Reading a nanobody interface on a HEPN domain-containing protein

The surface this nanobody covers on its target, a HEPN domain-containing protein, is made of several helices and neighboring stretches of loop and strand. It offers nonpolar side chains and exposed backbone, with charged residues scattered around them. Every structure and outcome here is computed, and none has been confirmed by experiment.

The target sequence is: MKGEAIASLVKTGELRLKQLDKERVKSAIAFAETNARVAKTFPLNEESATIIFSAVYESVRQLGMAKWWLLGYDPSNHGITLDLLKEMDIKDKVKLNYLDRFKSIRHDAHYRVVMASLSQAKEIIDFWETSGKQILEILKLAVK

The starting nanobody is: EVQLVESGGGLVQAGGSLRLSCVASGIDFDYAALAWYRQPPGNERDWVATINLAGINYADSVKGRFTVSRDNAKNTLYLQMNSLEPEDTATYYCWDLMKMIWGQGTLVTVSS

Computed backbone of the complex, before any changes:
């Protein structure tokens, strides 16, 4: 997301200035880590795929919110929650291009009652194990 | 590539002032979200201040004493530190929060 886009979102009220709350950021990071770890303890199959996808997605969403709060913003638009994760300088960052697809899958599962497939669940788990863990470690350093 | 170089640290007596500089390259400085952090000797890193397009936020421990400013023509972020106390002794780091990249830091020592 470019600085001009952020400025526009502030002007429209979709982003507002928020004083950094280091403990809230730490809590979001801890939740993201724990939630993803617990989600992976369940057997993955066609019946569990939607719940596991949704749980791992929530971990990714919490990292996205933590990044916004760390920058001093609070988004009122849930559609932009993950956007700052795409900017991070991590290994194999082409996988960050899947974040919009994960967001769409989660939206359909939640609001349109369209089940996530086994393949989609495997995909977000792979994302968490690679890119997600890198993001997690970087954000942990920022709040030490 | 993003590079941040801090300078302006040194030894100062309590009640004194220092101005730190952070020269940034490889970023869109006019739209950057930047922060000052500090690491006291033997302790963990603490947030000091953040500057972004919406404004500036300060940690409670530095409000009223520290001021952040920027010079976009020089791609430079400043931290003006007034009324320095011994507990302000730390290595001060500049961070680019979009990429999560920081510099090498500059040491500030405040003596009694």
């Amino acid at each position: 997301m470019k600085g001009e886009a952020i400025a526009s979102l502030v002007k429209t009220g979709e982003l507002r200035l928020k004083q950094l709350d280091k403990e809230r950021v730490k809590s979001a990071i801890a939740f993201a880590e724990t939630n993803a770890r617990v989600a992976k303890t369940f057997p993955l199959n066609e019946e569990s795929a939607t719940i596991i996808f949704s749980a791992v997605y929530e971990s990714v969403r919490q990292l996205g919110m933590a990044k916004w709060w760390l920058l001093g913003y609070d988004p009122s638009n849930h559609g932009i929650t993950l956007d700052l994760l795409k900017e991070m300088d991590i290994k194999d960052k082409v996988k960050l291009n899947y974040l919009d697809r994960f967001k769409s899958i989660r939206h359909d599962a939640h609001y349109r009652v369209v089940m996530a497939s086994l393949s989609q669940a495997k995909e977000i788990i792979d994302f968490w194990e690679t890119s997600g863990k890198q993001i997690l470690e970087i954000l942990k350093l920022a709040v030490k | 590539e993003v590079q941040l170089v801090e300078s302006g640290g040194g030894l100062v007596q309590a009640g004194g002032s220092l101005r730190l500089s952070c020269v940034a390259s490889g970023i869109d400085f006019d739209y950057a979200a930047l922060a000052w952090y500090r690491q006291p000797p033997g302790n963990e890193r603490d947030w000091v201040a953040t500057i972004n397009l919406a404004g500036i936020n300060y940690a409670d421990s530095v409000k009223g004493r520290f001021t952040v400013s920027r010079d976009n023509a020089k791609n430079t972020l400043y931290l003006q530190m007034n009324s320095l106390e011994p507990e302000d002794t730390a290595t001060y780091y500049c961070w680019d929060l979009m990429k999560m990249i920081w510099g090498q830091g500059t040491l500030v020592t405040v003596s009694s």

Residues are numbered sequentially along each chain, not by an antibody scheme. Each variant is compared with its parent, the best design up to that point.

What is G55V, in the binder's CDR2, likely to do to binding? Likely diminish it. Gly55 only grazes the target's Leu17, whereas valine packs against it. Farther away, binder Met98 gains target Ile6 but leaves Glu87, and CDR3 picks up contacts with target Asp89. The added contacts do not explain the decline, though the loop may depend on glycine's backbone freedom. Glycine stays.

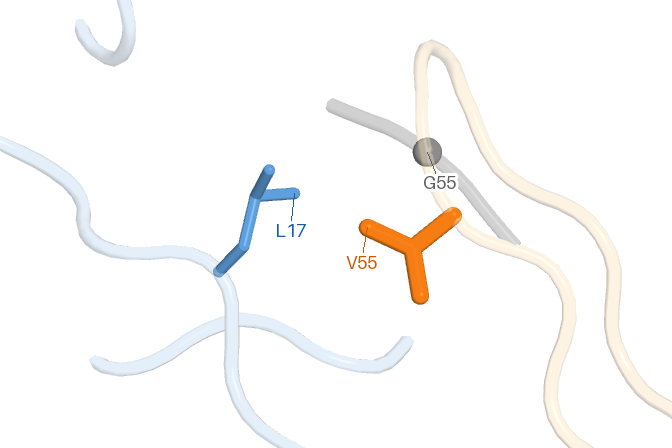
G55V beside target Leu17, with the old side chain in gray, the new one in orange and target residues in blue. Throughout, dashed lines are the polar contacts of just the one model drawn; the discussion ignores those that don't recur across predictions.

Is N52Y, also in CDR2, an upgrade? No, it is predicted to be a large downgrade. The binder's Asn52 hydrogen-bonds to the backbone of target Leu71 and rests against Tyr73. With tyrosine, no reliable bound arrangement emerges, so there are no new contacts to interpret. The ring probably cannot stand in for a compact amide, and asparagine is kept.

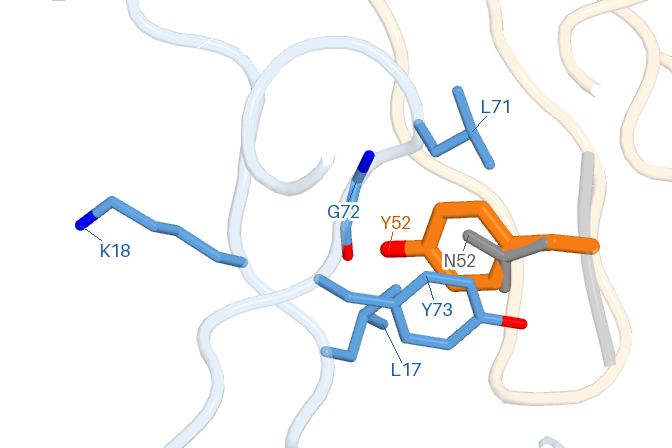
N52Y laid onto the parent's pose, with target Leu17, Leu71, Gly72 and Tyr73.

Is the N52S variant worse at binding than the parent? Yes, it is predicted to be much worse. Serine makes no consistent contact with the target, giving up both the bond to Leu71 and the packing on Tyr73. Being small and polar is apparently not enough, perhaps because the hydroxyl cannot reach as far as the amide. The parent stands.

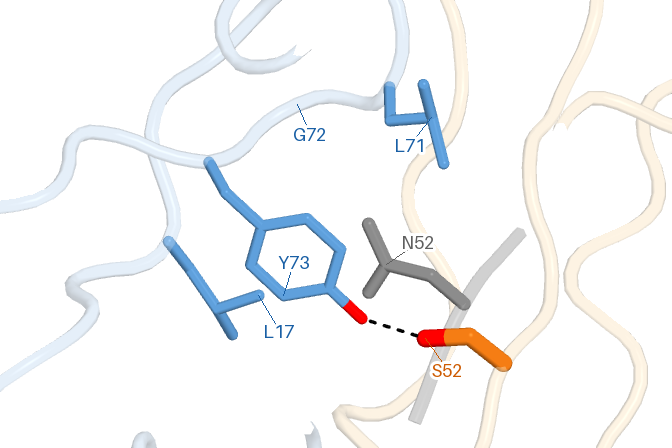
N52S near target Leu17, Leu71, Gly72 and Tyr73.

Is L97F, in CDR3, harmful or helpful to the complex? Very harmful, according to the prediction. The binder's Leu97 lies against target Leu71, and phenylalanine reaches Leu70 and Ala142 as well. But the nanobody shifts, and its Tyr31, Glu44 and Trp47 lose touch with target Glu4, Lys144 and Leu20, respectively. The ring seems to win local contact at the expense of the wider fit, and it is dropped.

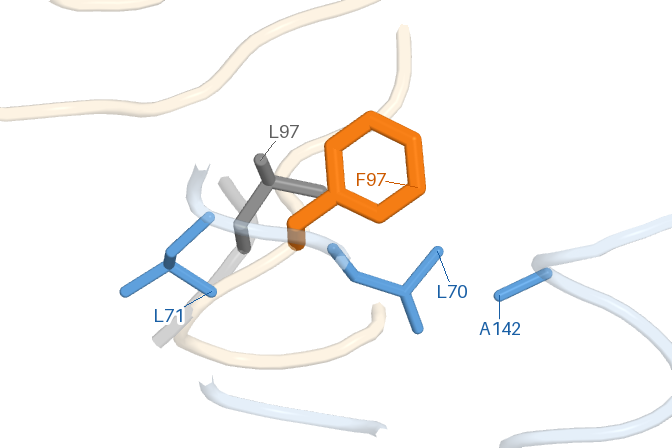
L97F with target Leu70, Leu71 and Ala142.

Does Y31F, in CDR1, disrupt the binder's association with the target? No, association is predicted to be promoted. Tyrosine packs against Gly3 and Glu4 on the target's first helix, while phenylalanine sits against Gly3 and Ala7. Removing the hydroxyl plausibly lets the ring settle on this small nonpolar patch. The Y31F variant becomes the parent.

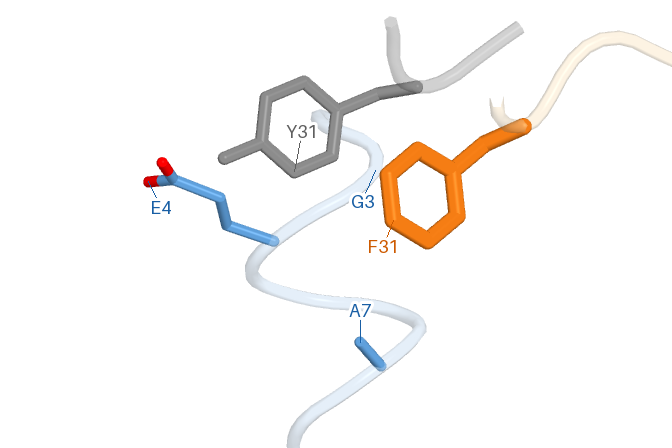
Y31F with target Gly3, Glu4 and Ala7.

Does L53V, in CDR2, confer improved recognition of the target? Yes, modelled recognition improves. In the current parent, Leu53 only brushes target Tyr73. Valine packs against Ala7 and Val10 and makes a backbone hydrogen bond to Tyr73, while its binder neighbor Ala54 also reaches Val10. The shorter side chain seems to seat the loop more closely, outweighing some lost CDR3 packing. The parent is now Y31F/L53V.

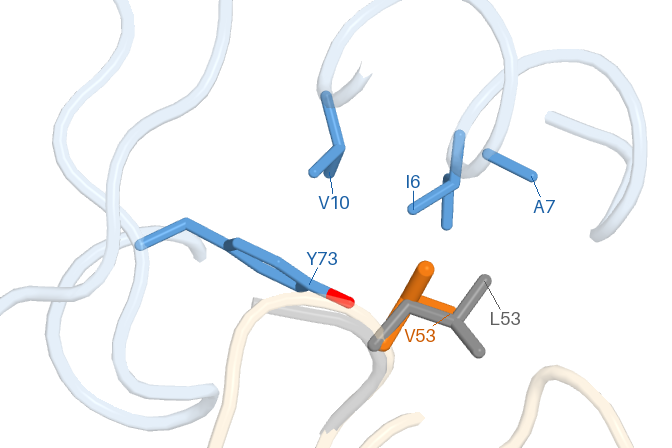
L53V with target Ala7, Val10 and Tyr73, the old binder laid onto the new pose.

What is G55L likely to do to binding? Likely diminish it sharply. Like valine at this position, leucine turns a glancing touch on target Leu17 into packing. However, binder Asn52 loses a hydrogen bond to the backbone of target Gly72, Val53 leaves Ala7, and Trp47 leaves Gln19. Despite gains elsewhere, the extra bulk appears to unsettle CDR2, so glycine remains.

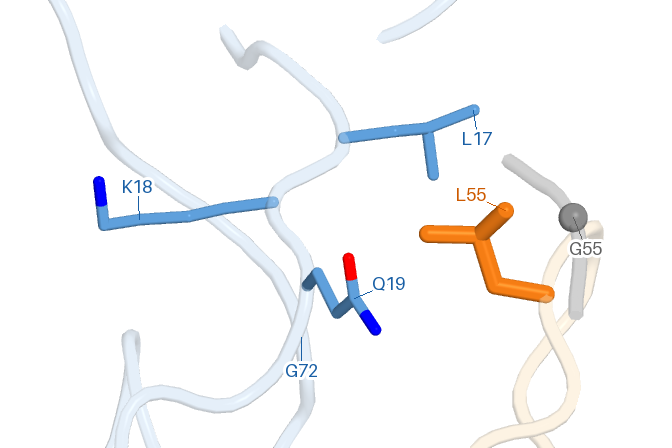
G55L with target Leu17, Lys18, Gln19 and Gly72.

Is N52G an upgrade? No, the prediction is a severe downgrade. In this parent, Asn52 bonds to the backbone of target Leu71 and Gly72 and packs on Tyr73. With glycine, the nanobody finds no dependable placement. Larger, shorter and absent side chains have now all fared badly, suggesting that the amide's particular reach and hydrogen bonding matter. Asn52 is retained.

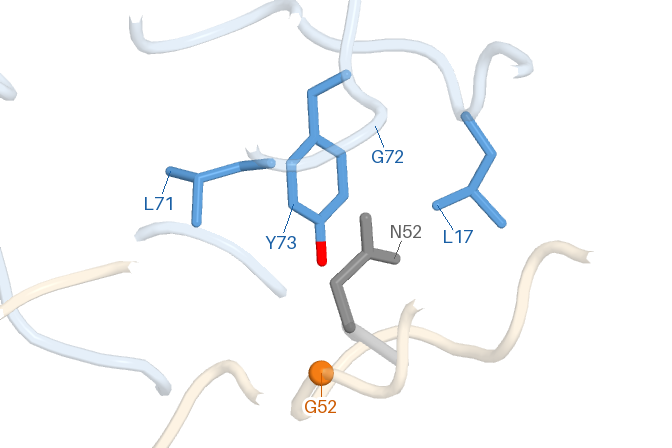
N52G near target Leu17, Leu71, Gly72 and Tyr73.

Is the G55I variant worse at binding than the parent? Yes, far worse in the prediction. Isoleucine packs on target Leu17, which glycine scarcely meets, but again binder Asn52 loses its bond to Gly72 and Trp47 leaves Gln19. Val53 also parts from target Val10. New CDR3 contacts do not appear to make up for the disturbed loop, and the mutation is discarded.

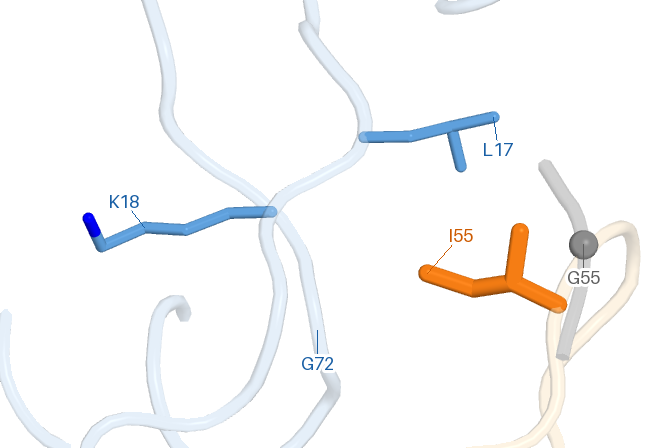
G55I with target Leu17, Lys18 and Gly72.

Is V53R harmful or helpful to the complex? It is predicted to be harmful. Arginine packs on target Tyr73 but gives up valine's backbone bond to it, along with the packing on Ala7 and Val10. The nanobody moves, gaining a salt bridge from its Glu44 to target Lys144 while Trp47 loses Gln19 and Leu20. A long, charged side chain probably suits this nonpolar spot poorly. Valine stays.

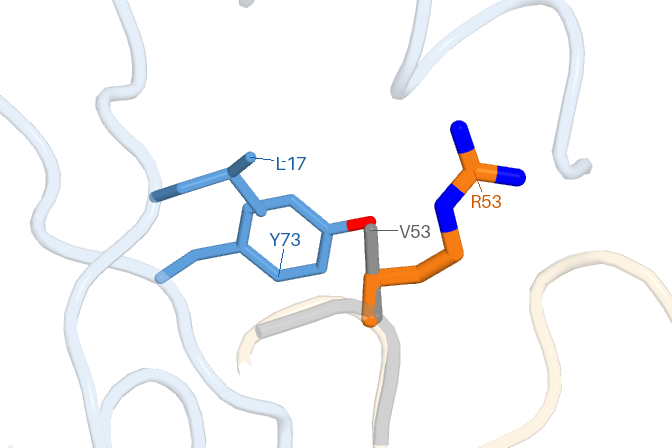
V53R with target Leu17 and Tyr73, the old binder laid onto the new pose.

Does G55Q disrupt the binder's association with the target? Yes, modelled association is badly disrupted. Where glycine skims target Leu17, glutamine packs on Gln19 and Leu20 and hydrogen-bonds to the Leu20 backbone. The pose changes, and binder Trp47 loses those same target residues. Since polar and nonpolar replacements both fare worse, the loop likely needs glycine's small size or flexibility. The parent is unchanged.

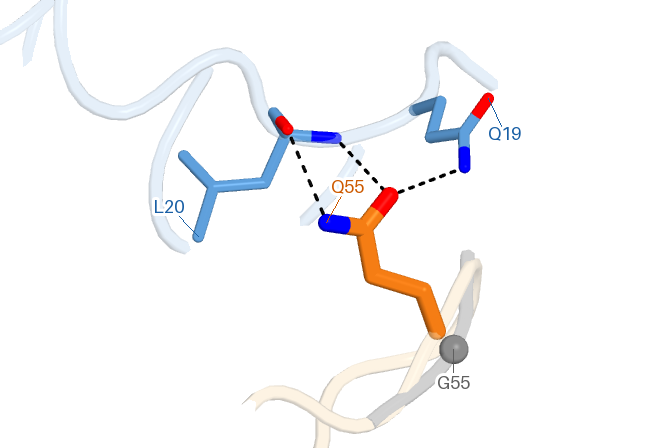
G55Q with target Gln19 and Leu20, the old binder laid onto the new pose.

Does T50R, in CDR2, confer improved recognition of the target? Yes, recognition is predicted to improve. Threonine hardly reaches target Leu71, but arginine packs along Leu20 and Leu70 and hydrogen-bonds to the backbone of Ala142 and Lys144. The nanobody shifts, its framework Tyr37 engaging target Leu141 and its Trp47 trading Gln19 and Leu20 for Lys144. Arginine probably fits because its carbon chain finds nonpolar neighbors while its tip finds backbone oxygens at a helix end. Y31F/T50R/L53V becomes the parent.

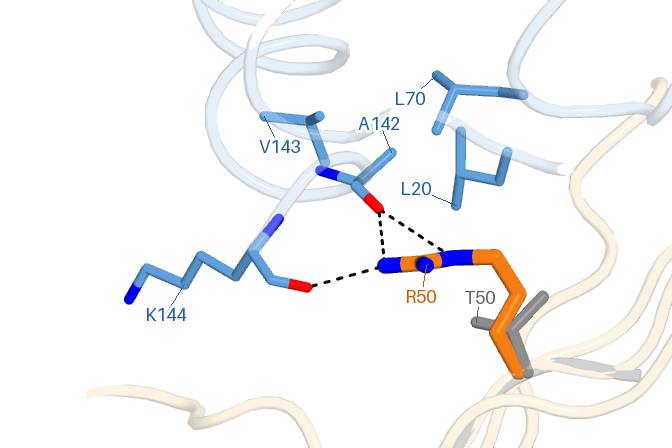
T50R with target Leu20, Leu70, Ala142 and Lys144, the old binder laid onto the new pose.

What is W95Y, in CDR3, likely to do to binding? Likely diminish it greatly. The binder's Trp95 spans Ile138, Leu141 and Ala142 on the target's last helix, and tyrosine keeps only Ala142. Binder Met98 also loses target Glu87. The smaller, more polar ring evidently covers less of this hydrophobic face, so tryptophan is kept.

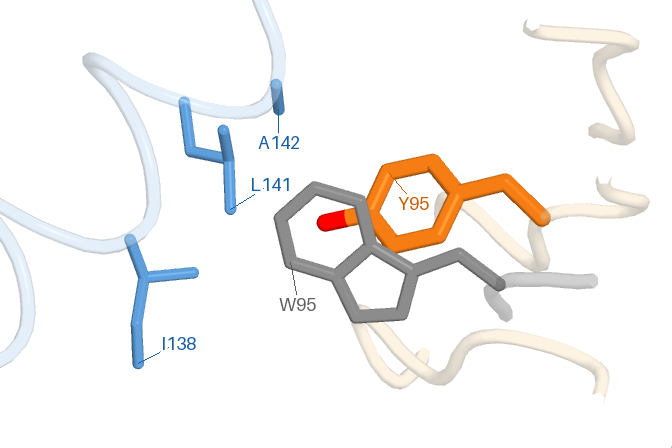
W95Y with target Ile138, Leu141 and Ala142.

Is M98F, also in CDR3, an upgrade? No, it is predicted to be more of a sidegrade. Phenylalanine preserves methionine's packing on target Leu71, Leu84 and Glu87 and its backbone hydrogen bond to Lys67, and it adds Ile6. The site seems to accept either large nonpolar side chain, with no clear reward for the added contact. The parent keeps methionine.

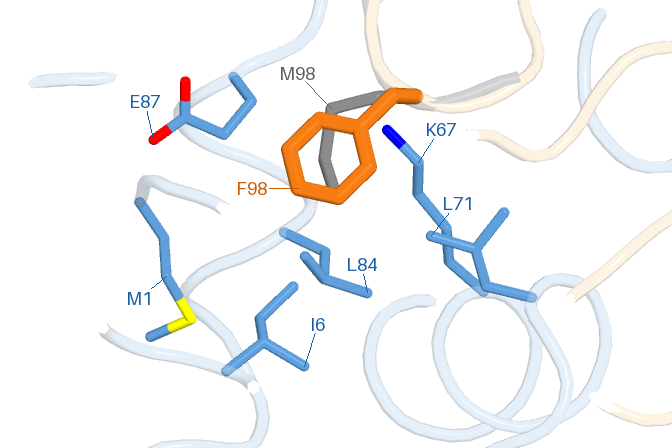
M98F with target Ile6, Lys67, Leu71, Leu84 and Glu87.

Is the A54D variant, changed in CDR2, worse at binding than the parent? Yes, it is expected to be much worse. Ala54 packs on target Gln19 and bonds to it through the backbone, whereas aspartate lies against Leu17 instead. Binder Ala33 also loses target Leu71, and Tyr37 loses its hold on Leu141. Placing a carboxylate against a leucine is probably costly, and alanine stays.

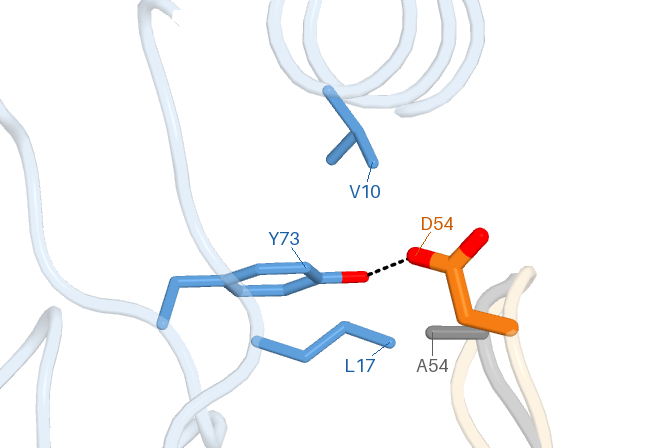
A54D with target Val10, Leu17 and Tyr73, the old binder laid onto the new pose.

Is L97F harmful or helpful to the complex in the Y31F/T50R/L53V parent? Again it is predicted to be very harmful. Here Leu97 only lightly touches target Lys67, Leu71 and Ala142, while phenylalanine packs on Leu70, Leu71 and Ala142. Binder Glu44 gains a salt bridge to target Lys144, but Tyr37 loses Leu141 and Trp47 loses Lys144. In both backgrounds the ring appears to pry framework contacts loose, so leucine is kept.

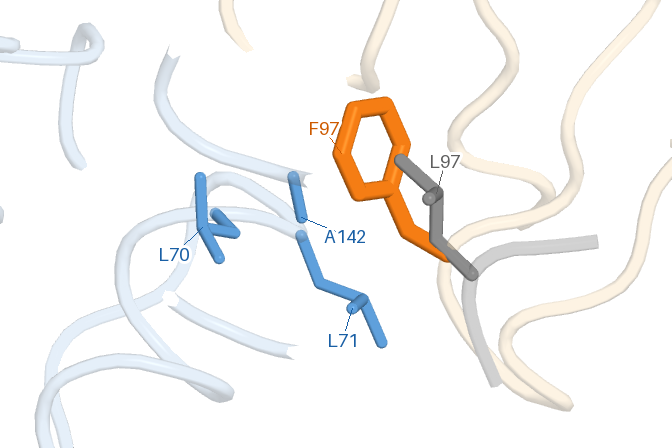
L97F in the later parent, with target Leu70, Leu71 and Ala142.

The best design overall is Y31F/T50R/L53V, which is predicted to bind far better than the starting nanobody and has a confidently modelled interface.

Its sequence is: EVQLVESGGGLVQAGGSLRLSCVASGIDFDFAALAWYRQPPGNERDWVARINVAGINYADSVKGRFTVSRDNAKNTLYLQMNSLEPEDTATYYCWDLMKMIWGQGTLVTVSS

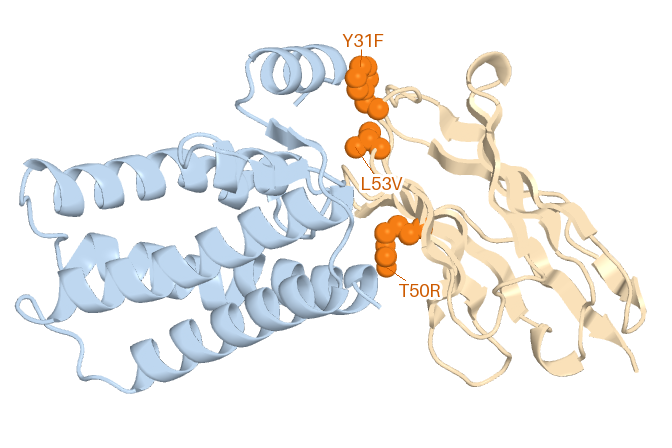
The final complex, with the target in pale blue, the binder in pale orange and the side chains that differ from the start as orange spheres.

On this target, the predictions favor nonpolar side chains of the right size, combined with hydrogen bonds to exposed backbone. At binder position 31 they favor phenylalanine against target Gly3 and Ala7, and at 95 tryptophan across Ile138, Leu141 and Ala142. Position 98 takes methionine or phenylalanine against target Leu71, Leu84 and Glu87. The binder's framework contributes too, with Tyr37 and Trp102 on target Leu141 and Trp47 on Lys144.

In CDR2, they favor the long reach of Arg50 to the backbone of target Ala142 and Lys144, and the amide of Asn52, which in the final pose bonds to the backbone of target Leu70. The rest of that loop does best when compact, with Val53 now against target Leu17, Gly72 and Tyr73, Ala54 against Gln19, and glycine at 55.

The changes to avoid, by these predictions, are replacing Asn52 or Gly55, putting arginine at 53 or aspartate at 54, shrinking Trp95 to tyrosine, and enlarging Leu97 to phenylalanine. A new contact is best judged together with whatever the rest of the binder gives up to make it.